Designing a helical minibinder against a DUF167 protein

The starting design is a 94-residue minibinder that lays its first two helices against a DUF167-domain-containing protein from Neocallimastigaceae. All structures and binding outcomes here come from computer models, and none has been measured.

Target sequence: MAKNKGKASNAKANTKGNSKGKGNEKESNEIKKGPLQMLKDNTLRIQLQVKPNAQISQVVEYTDDYVGVQLSAPPKDGEANTECVKFMAEALGVKKSEVSLIGGMKSREKVIRVETSDIDGIEKRLKSLAI

Starting design: DLLDDFYYQKQAYKFFLRQLRRQIRRYGRRRRLSPEARRLYREAVRSFAEFMIFYEELLEHGHGHHHHRELRRILRQFQRLLRDYARRMRRIFQ

This is the structural model for those sequences.
């Protein structure tokens, strides 16, 4: 558990141990489970790999690194991004306002943020939907 | 026993979604998917998420704060809804 920080990479800004000086070092509350990363303040990040131009939007696979999703939208003019947020909210049973795209605006490798405290429930729902 | 019934309902949802996706694939080879079929699919996706949230609470907390009778009513509501979806799928893709 405590050592699950993985390579999610950026963590550099989280200053796990680099930051000293006068502030107190803050204990990390991040939990990583494969493509899911629970952060402070009820924020869950989900790594996605998307394929646009599908007939229907669908969760197609759940891997250790990403959730594969196909989207019923073309890859242009933000249409895939809009559909990604809308479909993921529906698939996860959360409000659309609780989901936002925070990375990969022009990429098939996208990151969404979901307002939730329930990483285990999100994991179960995604795994249940995957083909 | 009641948890078994919820498990079977989860399987029924998964089977329905698999069948609906199969029909959509067959249908899409020849023409665009109708708005009614698209609505049915999205409703089923949302309904499954709602069901799963409830089932996850049962798995985590047992019966939790629900009475057995209340849980059975909730299960029946999901069963009715899925039967309605099945009727609509047959109508759309007959």
């Amino acid at each position: 558990m405590a050592k699950n920080k993985g390579k999610a990479s950026n963590a550099k800004a989280n200053t796990k141990g680099n930051s000293k000086g006068k502030g107190n070092e803050k204990e990390s509350n991040e939990i990583k489970k494969g493509p899911l990363q629970m952060l402070k303040d009820n924020t869950l990040r989900i790594q996605l790999q998307v394929k646009p131009n599908a007939q229907i939007s669908q969760v197609v696979e759940y891997t250790d690194d990403y959730v594969g999703v196909q989207l019923s939208a073309p890859p242009k003019d933000g249409e895939a991004n809009t559909e990604c947020v809308k479909f993921m909210a529906e698939a996860l049973g959360v409000k659309k306002s609780e989901v936002s795209l925070i990375g990969g605006m022009k990429s098939r490798e996208k990151v969404i943020r979901v307002e939730t405290s329930d990483i285990d429930g999100i994991e179960k729902r995604l795994k249940s939907l995957a083909i | 026993d009641l948890l078994d019934d919820f498990y079977y309902q989860k399987q029924a949802y998964k089977f329905f979604l698999r069948q609906l996706r199969r029909q959509i694939r067959r249908y899409g080879r020849r023409r665009r998917l109708s708005p009614e079929a698209r609505r049915l699919y999205r409703e089923a996706v949302r309904s499954f998420a709602e069901f799963m949230i409830f089932y996850e609470e049962l798995l985590e907390h047992g019966h939790g704060h629900h009475h057995h009778r209340e849980l059975r009513r909730i299960l029946r509501q999901f069963q009715r809804l899925l039967r309605d979806y099945a009727r609509r799928m047959r109508r759309i893709f007959q």

Binder helix 2 makes most of the interface. At one end, its R38 and Y41 hydrogen-bond to the backbone of target Q55 and S57, while R21 and I24 from helix 1 lean against the same stretch. Binder R42 and R46 then form salt bridges with target E90, and R42 also reaches E83. Farther along, binder V45 rests on target A91, and F48 on S128 and L129. Finally, binder M52, I53 and E56 gather around target R125.

1. The variant with R31->G and A49->L behaves in the model as a severely compromised binder. In the starting design, loop residue R31 only grazes target Q55, and A49 on helix 2 lightly touches target E90 through G93 and R125. The variant cannot be placed reliably on the target. An alanine with so many near neighbors may have little room to grow, though either mutation could be responsible.

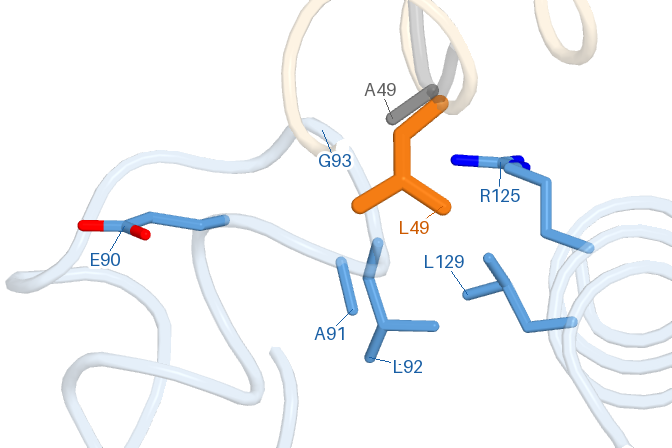
A49->L is overlaid on the starting pose near target E90–G93, R125 and L129, with the old side chain gray, the new one orange and target residues blue. Dashes in these pictures mark polar contacts in a single prediction; a bond that most other predictions lack is treated as absent in the text.

2. R46->A with A49->I is a predicted loss for binding. Alanine gives up the salt bridge from binder 46 to target E90. I49 fits against target A91, R125 and L129, but binder V45, M52 and E56 lose contacts with target A91, R125 and G121, respectively. New contacts with target Q55 and I131 do not make up the difference. The missing charge, a helix nudged aside by isoleucine, or both could explain this.

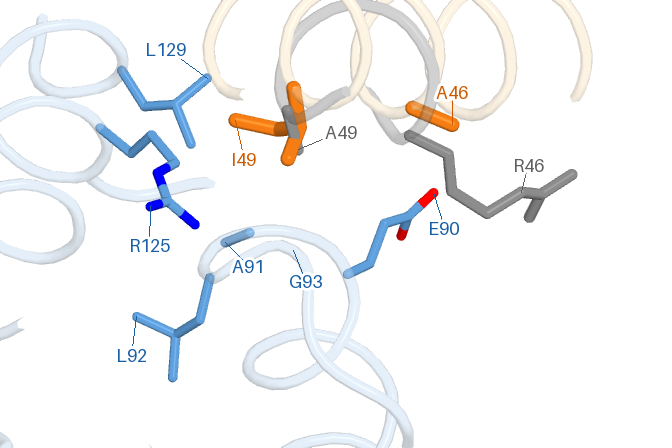
A49->I and R46->A are shown with target E90–G93, R125 and L129.

3. Carrying R21->L and R31->G, the binder is predicted to be stronger than the starting design. On helix 1, R21 lay against target I56 and Q58; leucine keeps Q58 and reaches I131, a plausible hydrophobic partner. G31 makes no lasting contact. Binder R38 adds a hydrogen bond to target Q55, while E56 slips off target K124. The credit cannot be divided, but glycine is evidently tolerated here, which points to A49->L as the trouble in variant 1. This becomes the working design.

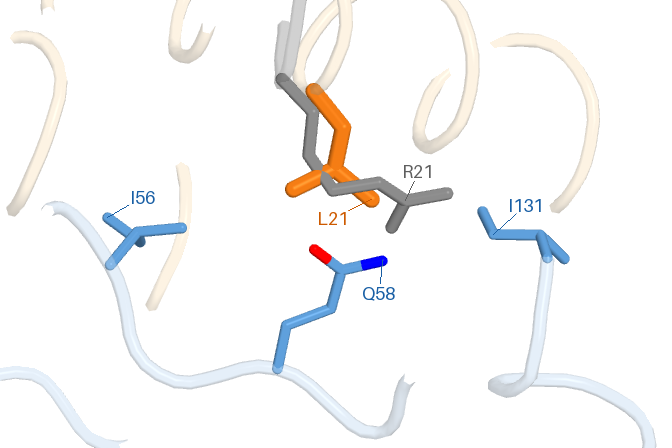
R21->L is shown with target I56, Q58 and I131.

4. V45->S with F48->N: a much worse binder, by prediction. Valine covered target A91 and phenylalanine lay across S128 and L129, and with both replaced the model finds no convincing arrangement. Two small polar side chains probably leave too little hydrophobic surface in the middle of helix 2.

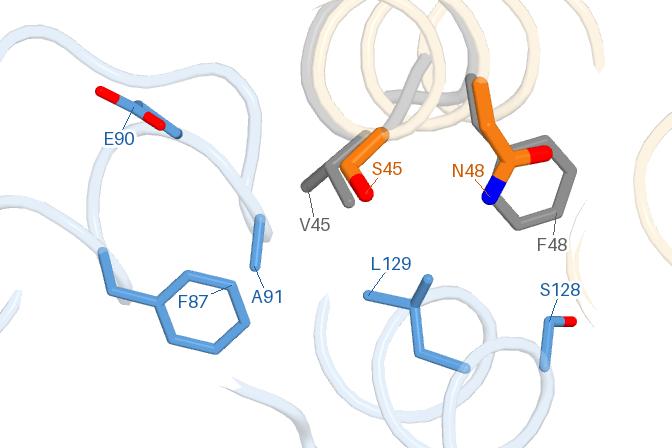
V45->S and F48->N are overlaid on the working design's pose near target F87, E90, A91, S128 and L129.

5. For A49->E with H61->W, the computed verdict is a large loss. Binder H61, late in helix 2, has no persistent target contact, whereas A49 sits close to the surface around target A91. No dependable complex emerges. Glutamate is the likelier culprit, since it would put bulk and negative charge into a tight space beside target E90.

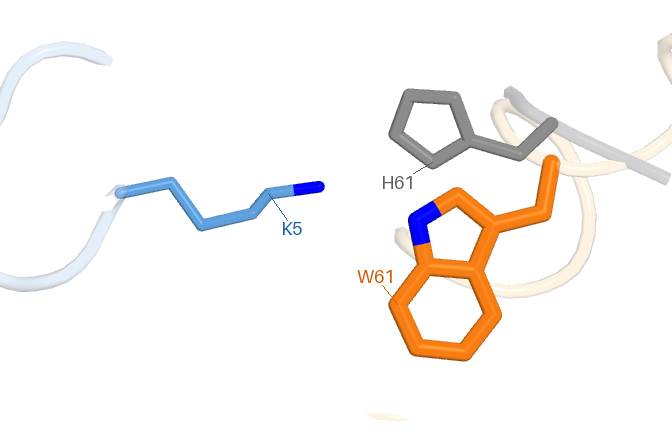
H61->W is overlaid on the working design's pose with target K5.

6. The variant with F48->Q and I53->L behaves in the model as a badly weakened binder. Q48 only brushes target S128 and L129, where the ring sat firmly, and L53 similarly loosens the hold on target G93 and R125. Leucine is as hydrophobic as isoleucine, so shape may matter at 53. As in variant 4, a polar replacement for F48 accompanies a large drop.

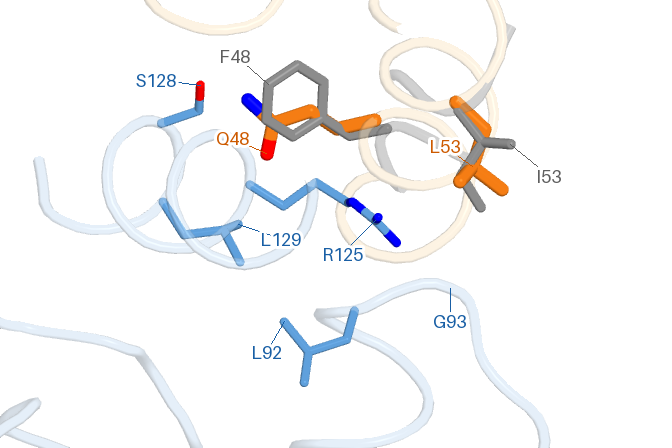
F48->Q and I53->L are shown with target L92, G93, R125, S128 and L129.

7. V45->H with H61->E is a large predicted loss for binding. Histidine touches more than valine did, adding target F87 and L129 to A91, while binder 61 stays clear of the target. However, binder Y41 loses its hydrogen bond to target S57, and M52 comes off target R125. A polar ring wedged into this hydrophobic spot may unseat the helix on both sides.

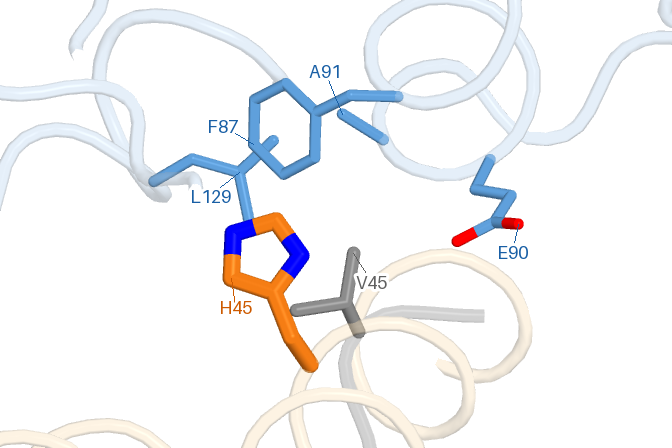
V45->H is shown with target F87, E90, A91 and L129.

8. Carrying R38->F and E56->L, the binder is expected to be far weaker than the working design. R38 hydrogen-bonded to target Q55, and E56 lay against target G121 and formed a salt bridge with R125. Neither new side chain can make those polar interactions, and the binder finds no reliable position. Any relief from removing the negative charge near target D118 appears insufficient.

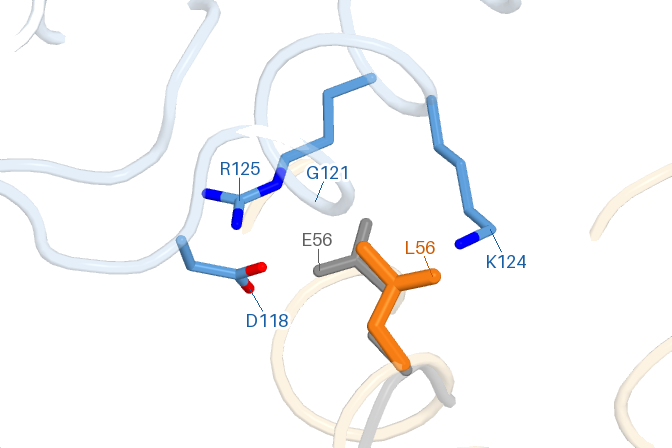
E56->L is overlaid on the working design's pose near target D118, G121, K124 and R125.

9. R42->Y with A49->I: a much worse binder in the prediction, with no trustworthy placement. Binder R42 bridged target E83 and E90, despite the like charge of K86 nearby, and neutral tyrosine cannot replace those salt bridges. Isoleucine again enlarges the closely surrounded position 49, so both mutations are suspect.

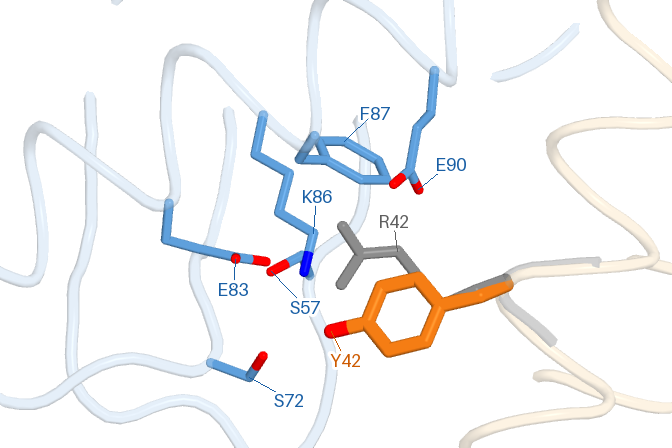
R42->Y is overlaid on the working design's pose near target S57, S72, E83, K86, F87 and E90.

10. For L17->M with R46->E, the modelled verdict is a heavy loss. L17 on helix 1 only skims target L129 and I131, whereas R46 pairs with target E90. The model cannot settle on a complex. Repulsion between the new glutamate and E90 is a more natural explanation than the mild hydrophobic swap.

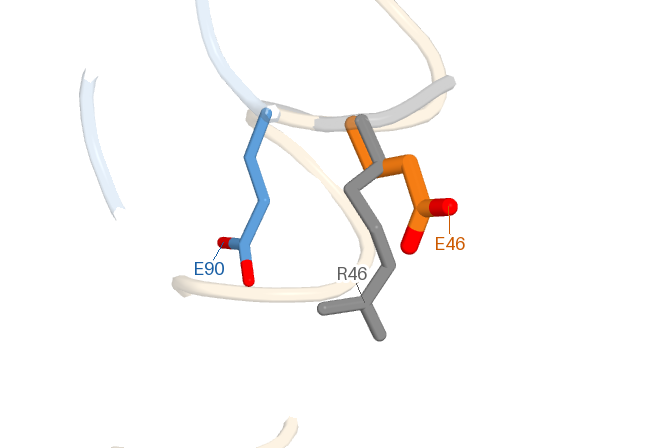
R46->E is overlaid on the working design's pose beside target E90.

11. The variant with K14->M and R38->Q behaves as a severely compromised binder in the model, with no well-defined binding position. K14 on helix 1 rested against target S128, and R38 bonded to target Q55. Glutamine can donate hydrogen bonds, but it is shorter and uncharged. Together with variant 8, this suggests a need for arginine's reach, though neither variant changes 38 alone.

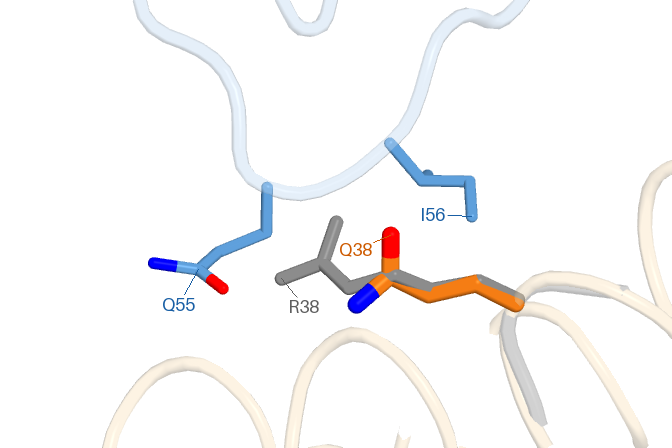
R38->Q is overlaid on the working design's pose near target Q55 and I56.

12. Y41->F with V45->I is a large computed loss for binding. Binder Y41 lay against target I56 and hydrogen-bonded to the S57 backbone; phenylalanine keeps the ring but lacks the hydroxyl. Isoleucine adds one carbon over target A91. Small as these changes are, no credible complex results, and the lost hydrogen bond is one plausible cause.

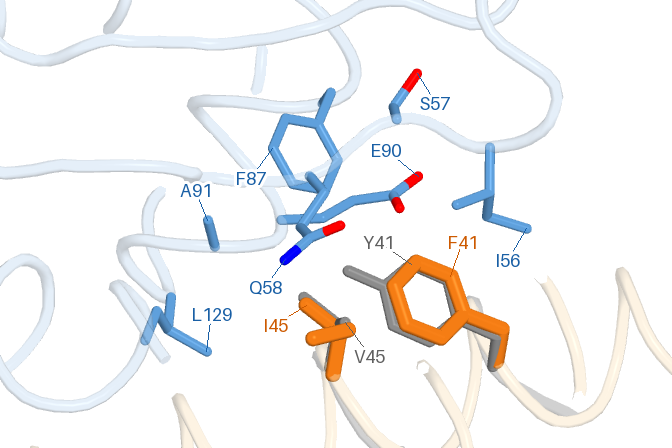
Y41->F and V45->I are overlaid on the working design's pose near target I56–Q58, F87, E90, A91 and L129.

13. Carrying R42->D and I53->T, the binder is predicted to be much weaker than the working design, and its placement is unresolved. Aspartate would face target E83 and E90 with their own charge, where arginine made salt bridges. Threonine also shrinks the nonpolar surface that binder I53 offered target R125, which may add to the damage.

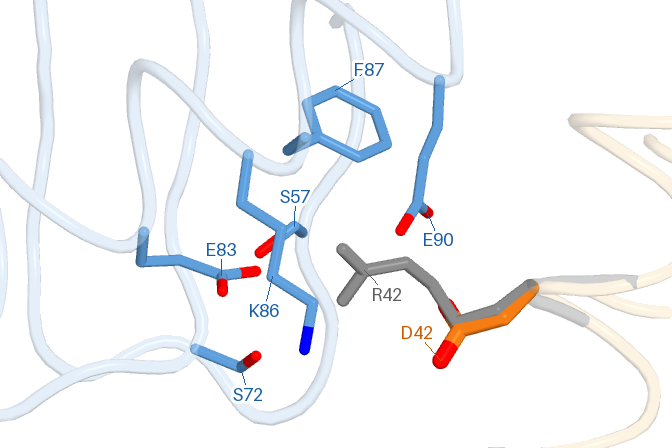
R42->D is overlaid on the working design's pose near target S57, S72, E83, K86, F87 and E90.

14. V45->I with L59->E: a better binder, by prediction. I45 keeps target A91 and extends to E90. Binder L59 had no regular partner, but glutamate there forms a salt bridge with target K124. Binder R38 loses its extra bond to target Q55 while keeping the backbone one. Either mutation could supply the gain, and the tolerance of I45 shifts suspicion in variant 12 toward Y41->F. This becomes the working design.

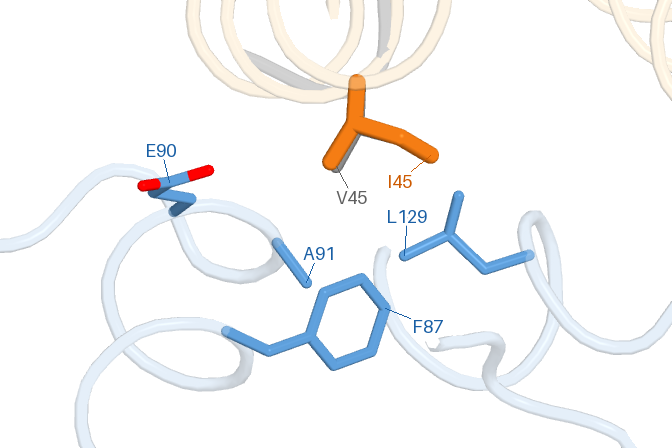
V45->I is shown with target F87, E90, A91 and L129.

15. For I53->V with H67->S, the predicted verdict is a loss. Valine, one carbon shorter, only just reaches target R125, which isoleucine pressed against. Binder loop position 67 makes no sustained contact with either side chain, so the looser fit at 53 is the likelier reason.

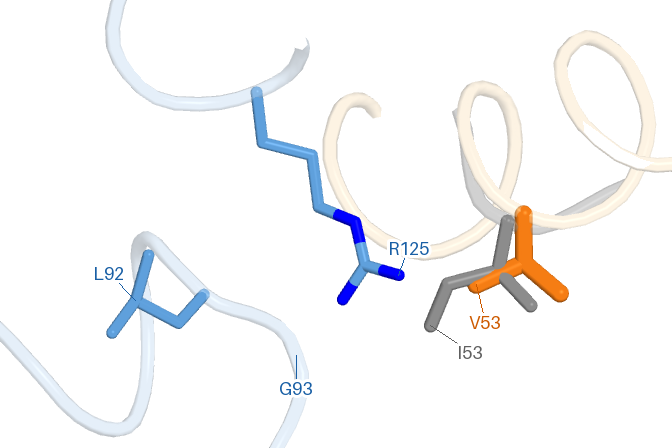
I53->V is shown with target L92, G93 and R125.

16. The variant with Y41->F and G64->H behaves in the model as a greatly impaired binder, again without a reliable complex. Binder G64 lies in a loop and does not engage the target, although replacing glycine could alter that loop. Both variants lacking the Y41 hydroxyl fare very poorly, which supports a role for its bond to target S57.

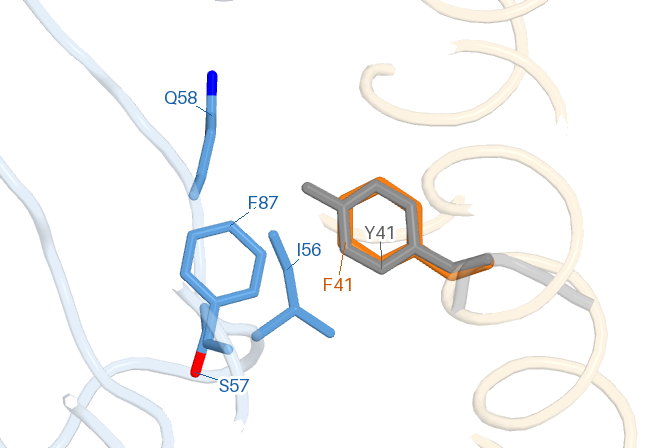
Y41->F is overlaid on the working design's pose near target I56–Q58 and F87.

The best design overall is variant 14, carrying R21->L, R31->G, V45->I and L59->E. It is predicted to bind far better than the start, and its interface is modelled with confidence.

Final design: DLLDDFYYQKQAYKFFLRQLLRQIRRYGRRGRLSPEARRLYREAIRSFAEFMIFYEELEEHGHGHHHHRELRRILRQFQRLLRDYARRMRRIFQ

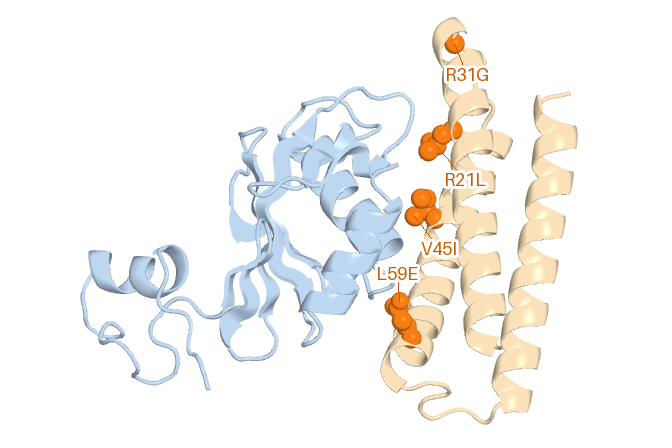
The final complex shows the target in pale blue, the binder in pale orange and the side chains that differ from the start as orange spheres.

The predictions favor a binder helix with a hydrophobic middle and matched polar groups on either side, though paired mutations make each position's role an inference. Binder R38 and Y41 should hydrogen-bond to the target backbone at Q55 and S57, with L21 and I24 nearby covering target Q58, I131 and I56. Arginines at binder 42 and 46 suit the acidic patch of target E83 and E90. In the middle, the models prefer isoleucine or valine at 45 over target A91, phenylalanine at 48 over target S128 and L129, and alanine at 49. Binder M52 and I53 cradle target R125, while glutamates at 56 and 59 pair with target R125 and K124. The predictions argue against polar residues at binder 45 and 48, larger ones at 49, reshaping I53, dropping the Y41 hydroxyl, and removing or reversing the charges at 38, 42, 46 and 56.